# Designing a minibinder against an aminoglycoside phosphotransferase domain-containing protein

The target was a bacterial aminoglycoside phosphotransferase domain-containing protein.

Target sequence: MKTITKYFSSKKVKKIVELYKEFNTDILPKIISYSLTTPHPYIEFEWVNGQPIKKNNLKEAFIELGKFHKSNFIKNSAVGFSTLCHGDFHEQNIIESEHGITLIDVTYLQIGNNYSDLDYVDFFDWFPVSTHPWMIKDENYLTSYLKGIELNASEKDIQRVKTFITNKALHTCIKNGMKNNIDVALEKKLLSHLQHLTIDV

Starting minibinder: SKEEIEQRIKELRLAIFKTYSINLHVIRKLEEKADIADGKEKKKILKEIKKKNKEHGEKALPLLRQFLVALDAYS

Predicted starting complex, target first:
Amino acid sequence: MKTITKYFSSKKVKKIVELYKEFNTDILPKIISYSLTTPHPYIEFEWVNGQPIKKNNLKEAFIELGKFHKSNFIKNSAVGFSTLCHGDFHEQNIIESEHGITLIDVTYLQIGNNYSDLDYVDFFDWFPVSTHPWMIKDENYLTSYLKGIELNASEKDIQRVKTFITNKALHTCIKNGMKNNIDVALEKKLLSHLQHLTIDV
Amino acid sequence: SKEEIEQRIKELRLAIFKTYSINLHVIRKLEEKADIADGKEKKKILKEIKKKNKEHGEKALPLLRQFLVALDAYS
């Protein structure tokens, strides 16, 4: 059986393995073995046979992401709910095969808000030329995801979700723009505004 | 007017996202090269990544300042 070994800190190995024990990870690669011991803590994963997802099947991947989040529901939040998040959901981490969809690269696996897995993809609708030519901007990706979590969303609910995702993406952009030119006062004021920002997408 | 300020906020959001997306694409290409490089070549690529992130911050910072001004005016 073909496998792939990934090296992590001992803390990261422990975190990923404990999440695999506590949650439904059927959509993720199987863990074959792991070691917490130095000098080389690692996780050995099954090799996922298949191809990177094709654009015609992206809507199905958003449905499956929604099902993954719903099956791992922890508790409601003000917007969305707490669940197990993949943490790096994009086309190159989605493998399709005759057996379905698998989400690879679980480096960022963590408990968080379900919509945190969408903040990367939805914002490609805003770029006139995609930096990822395999990603297609489509309003129906959010609708497909909402179908996966079984949410009957009103137009107001959809707008609240879009605003929430937009503000999370802005938070990321602010943090990255400040990375090498720290202005703590500017950053603090911007992030404070984002907590209350209600401007539609 | 509040409508004009709201439109300005939307325009600045788009500019901030565009700047981030352009840099992210450049950085990802460099990271892919660094992953397969070793020794001096890897160190050279890592220095280039640091340089590109600094240049990004210099472009993003004026936009973020303008964004704060617009947000203050809107609130």

All structures and binding outcomes here were predicted by computer, and none was measured in an experiment.

1. Owing to Y20H, the complex was predicted to strengthen. On the binder's first helix, Y20 had rested against target T172, C173 and N176, and the smaller histidine kept C173 and N176. Elsewhere, binder E32 gained a hydrogen bond to target Y108, while binder F17 lost touch with target F123. A compact polar ring may have suited this partly polar patch, though the distant hydrogen bond could also have contributed. The variant became the reference, the best design so far and the base for further changes.

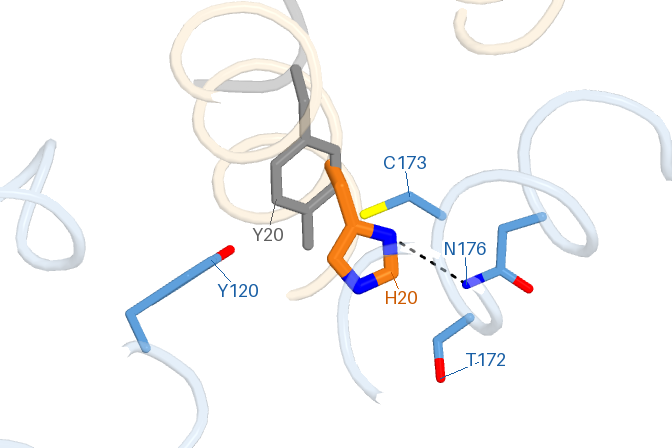
Y20H, with the old side chain in gray, the new one in orange, and target Y120, T172, C173 and N176 in blue. The close-ups each come from a single predicted structure, whose polar contacts are dashed; the text goes by what most predictions agree on, which may be fewer bonds.

2. L64I in the binder, when compared with the reference, produced looser predicted binding. L64, on the second helix, had nestled among the hydrophobic target residues I174, M178 and L190. Isoleucine kept I174 and reached G177 but gave up M178 and L190, and contacts shifted elsewhere too. Isoleucine is the same size as leucine but branches closer to the backbone, so the cost was probably one of shape. L64 stayed.

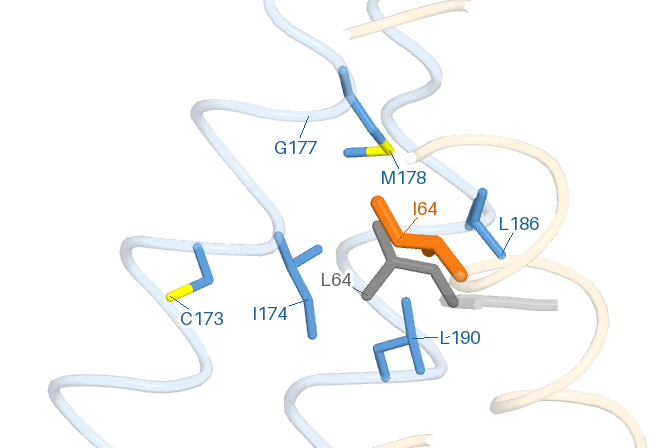
L64I with target C173, I174, G177, M178, L186 and L190.

3. Once F17S was introduced, the design became a weaker binder in the prediction. The phenylalanine on the first helix had spread across target T166, A169, L170 and C173, whereas serine only grazed C173. The hydrogen bond from binder E32 to target Y108 also disappeared. A small polar side chain presumably left this largely nonpolar face of a target helix poorly covered. F17 was retained.

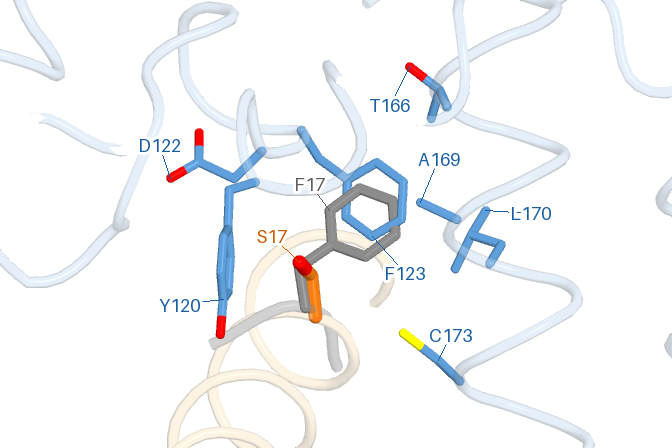
F17S with target residues including T166, A169, L170 and C173.

4. When D72L was assessed, the binder underperformed the reference in predicted binding. Near the end of the second helix, D72 had formed a hydrogen bond with target H193. Leucine still lay against that histidine, but its side chain had no way to make the bond. With no other contacts altered, the polar interaction seemed to be worth more than nonpolar contact here, and D72 was kept.

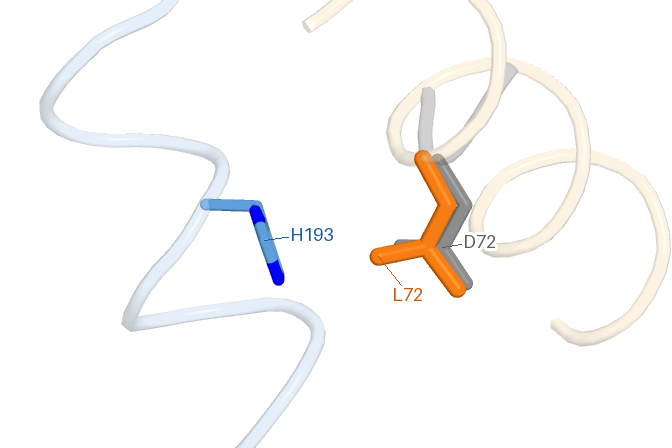
D72L with target H193.

5. L68I came out as probably indistinguishable from the reference in modelled binding. This second-helix leucine had met target L186, K189 and L190. Isoleucine held on to those neighbors and added H193, while binder D72 gained a salt bridge to target K189. The site appeared to accept either branching pattern, unlike position 64, but the added contacts brought no clear benefit. The change was not carried forward.

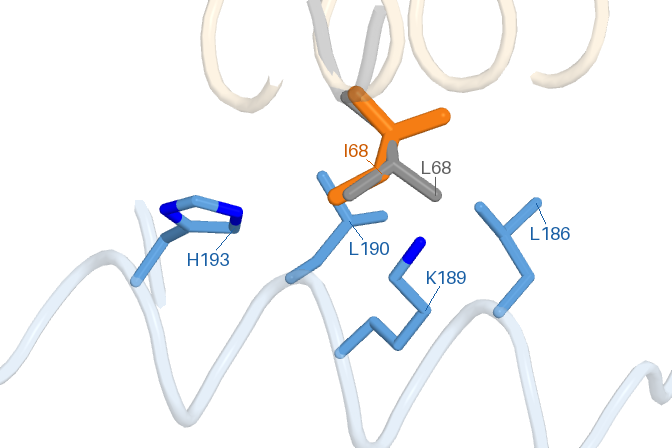
L68I with target L186, K189, L190 and H193.

6. F67L probably made no difference to binding, according to the prediction. From the second helix, the phenylalanine had leaned on target L170, and leucine reached both L170 and L190. An aromatic ring therefore seemed unnecessary at this position, where another sizable hydrophobic side chain could sit against the target's leucines about as well. The reference kept F67.

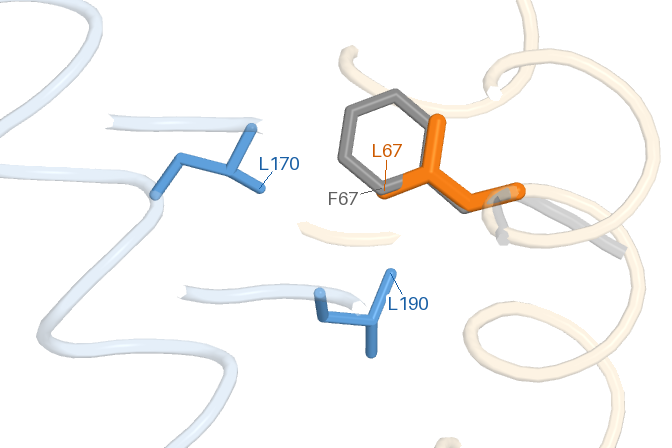
F67L with target L170 and L190.

7. Owing to H20M, the modelled complex weakened. Histidine had contacted target C173 and N176, while methionine left N176 and lay against C173, I174 and G177. The binder also shifted on the target, with its I16 moving from target C173 to L170 and its F67 reaching target L194. Since histidine had now done better than both tyrosine and methionine, the site seemed to prefer a small polar ring to a bulkier ring or a flexible nonpolar chain. H20 remained.

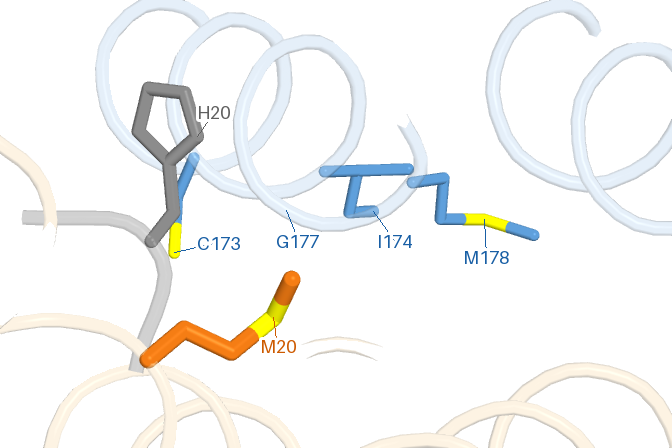
H20M, with the old binder laid onto the new pose, beside target C173, I174, G177 and M178.

8. Compared with the reference, A60R gave looser computed binding. The alanine on the second helix had only brushed target G177, and arginine made fuller contact there without finding a hydrogen bond or salt bridge. Glycine leaves the target's backbone close at hand, so a long charged side chain may have been crowded or partly shielded from water with nothing in return. The change was dropped.

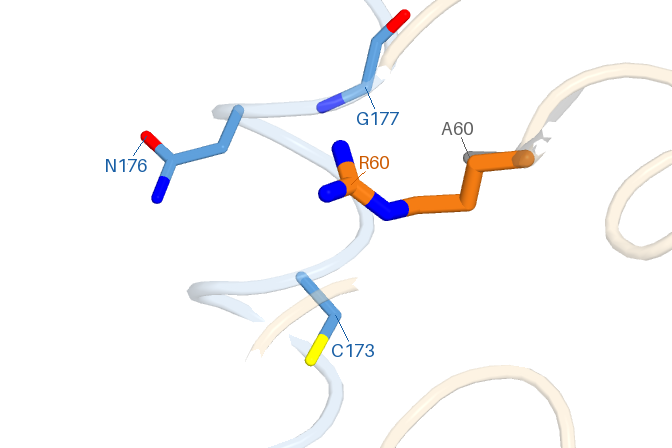
A60R with target C173, N176 and G177.

9. Once R13M was introduced, the design was predicted to be a tighter binder. R13, on the first helix, had lain against target T166 and L170 and hydrogen-bonded to the backbone of I199 and D200. Methionine gave up those bonds and settled among target L170, L197 and I199, while binder F17 lost contact with target T166. A nonpolar chain probably suited this hydrophobic cluster better than a charged one, which is costly to take out of water. This variant, carrying R13M/Y20H, became the reference.

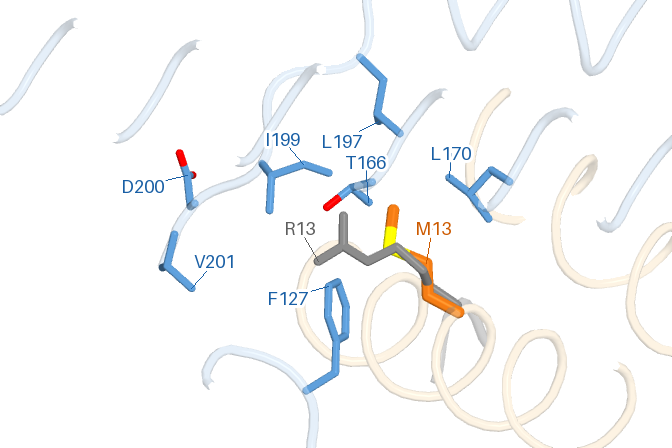
R13M with target residues including T166, L170, L197, I199 and D200.

10. On assessment, L64A fell far short of the reference in predicted binding. In this reference, the leucine had pressed against target I174 and L190, whereas alanine scarcely reached L186 and L190. A new contact between binder F67 and target L194 did not make up for the loss. Together with L64I, this suggested that the site needed both leucine's bulk and its shape, with the loss of bulk the more damaging. L64 was again retained.

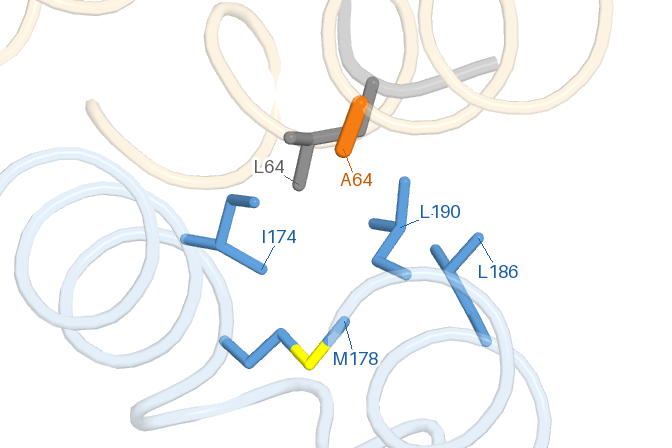
L64A with target I174, M178, L186 and L190.

11. E58K was probably indistinguishable from the reference in computed affinity. The glutamate on the second helix had only skimmed target N181, a loop residue, and lysine did the same. Reversing the charge likely mattered little because neither side chain had a close partner on the target. The reference kept E58.

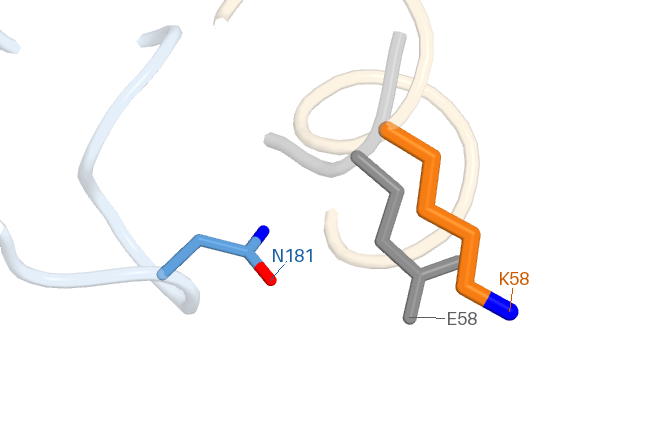
E58K with target N181.

12. E6K probably had no effect on predicted binding. Near the start of the first helix, both glutamate and lysine made only glancing contact with target D200, and in the variant binder M13 lost its contact with target L197. Placing a positive charge near an aspartate might look attractive, but no salt bridge formed, and attraction across open water tends to be weak. E6 stayed.

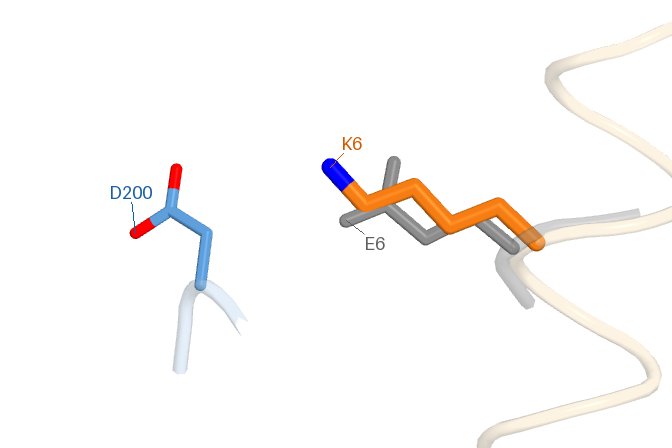
E6K with target D200.

13. With R28Q, the complex was predicted to hold together as before. R28, on the first helix, had made a salt bridge with target D88, a hydrogen bond to the backbone of G87, and both a backbone hydrogen bond and close contact with Y108. Glutamine kept only the contact with Y108, while binder F17 picked up target Y120. The contacts did not explain why losing this polar network cost so little. The reference kept R28.

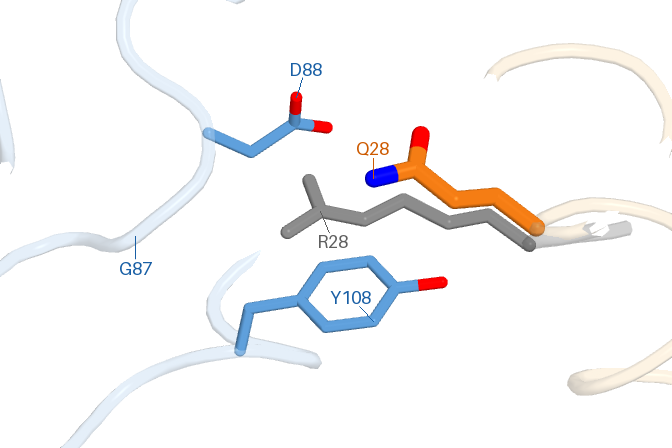
R28Q with target G87, D88 and Y108.

14. R65Q in the binder produced modelled binding equivalent to that of the reference. The second-helix arginine had formed a salt bridge with target D183 and rested on L186, which glutamine hardly reached. Nearby, binder L61 lost target M178 and N181, but binder L64 picked up M178 and binder G57 gained a backbone hydrogen bond to N181. Binder M13 also lost target L197. Either the salt bridge contributed little or the rearrangement may have offset its loss. R65 was kept.

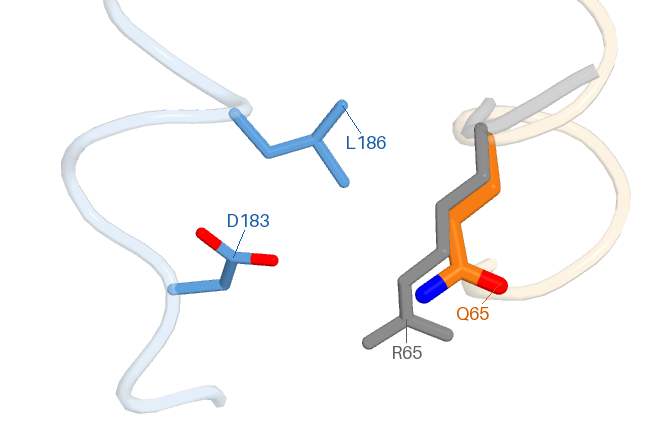
R65Q with target D183 and L186.

15. Once D35E was introduced, the design was expected to bind neither more tightly nor more weakly. At the far end of the first helix, D35 had sat against target S9, hydrogen-bonding to its side chain and backbone. The longer glutamate preserved these interactions and also reached target K12, while binder M13 lost target L197. Either acidic side chain seemed able to serve this target loop, and D35 remained.

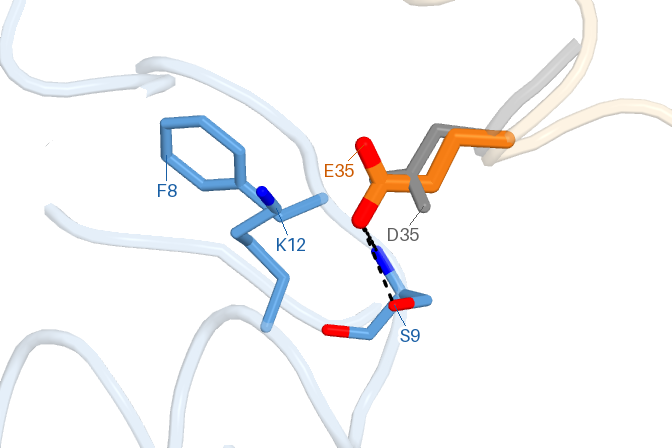
D35E with target F8, S9 and K12.

16. When L14Y was assessed, the binder performed like the reference in the binding prediction. This first-helix leucine had no consistent contact with the target in the reference, and the larger tyrosine extended to target M135. The position evidently had room for a ring, but the new contact may have been too peripheral to matter. The change was not adopted.

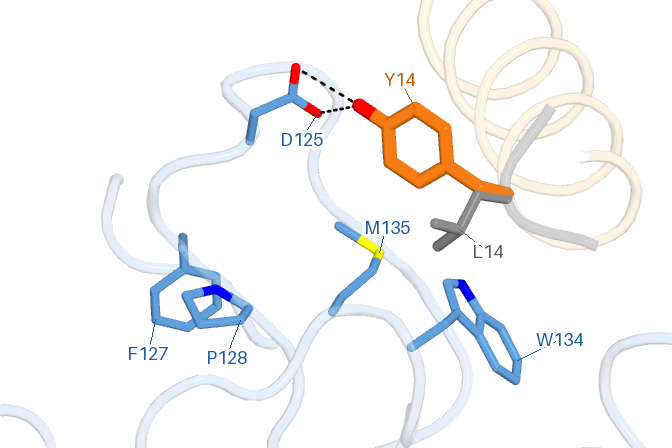
L14Y with target D125, F127, P128, W134 and M135.

17. K54Y probably left computed binding unchanged. On the second helix, K54 had shared a backbone hydrogen bond with target N181. In the variant that bond was absent, and the tyrosine lay against target N180 and N181. Exchanging a hydrogen bond for ring contact on this polar loop appeared to be a roughly even trade, and K54 stayed.

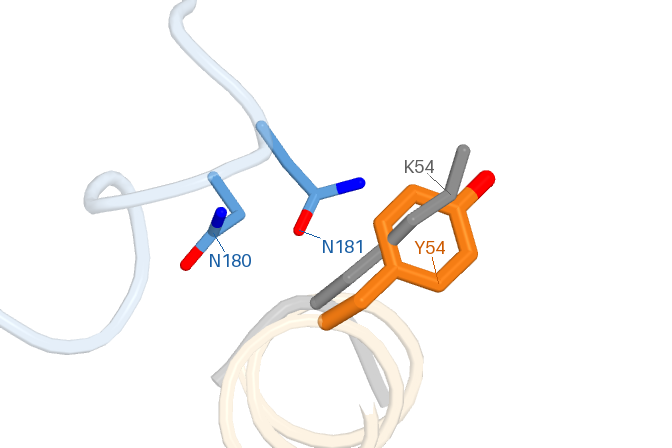
K54Y with target N180 and N181.

The best design overall was the variant carrying R13M/Y20H. It was predicted to bind far better than the starting minibinder, and its interface was modelled with confidence.

Final sequence: SKEEIEQRIKELMLAIFKTHSINLHVIRKLEEKADIADGKEKKKILKEIKKKNKEHGEKALPLLRQFLVALDAYS

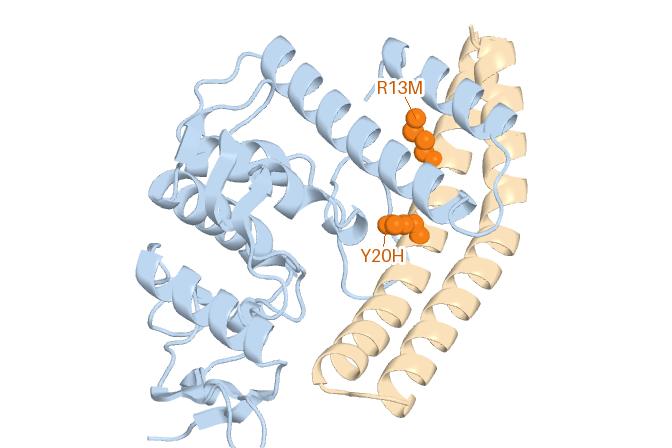
The whole final complex, with the target in pale blue, the binder in pale orange, and the side chains changed by R13M/Y20H as orange spheres.

Taken together, the predictions favored a binder that covered the target's hydrophobic surface around L170, I174 and L190 with well-fitted nonpolar side chains. On the binder, that meant leucine at position 64 against target I174 and L190, a large hydrophobic residue such as phenylalanine at 17 over target A169, L170 and C173, and methionine in place of arginine at 13 among target L170, L197 and I199. Binder positions 67 and 68 extended this surface and each accepted the hydrophobic substitute tried.

Alongside that core, the predictions favored particular polar residues: histidine at binder position 20, beside target C173 and N176, and aspartate at 72, hydrogen-bonded to target H193. The salt bridges from binder R28 and R65 could each be given up without a clear cost, and the changes tried at binder positions 6, 14, 35, 54 and 58 made little difference.

The changes to avoid, by these predictions, were shrinking or rebranching binder L64, making position 17 small and polar, using tyrosine or methionine at 20, trading the hydrogen bond at 72 for nonpolar contact, and replacing the small A60 with arginine opposite target G177. Added contact alone was a poor guide, and predicted binding seemed to depend more on whether a side chain's shape and polarity matched the patch it faced.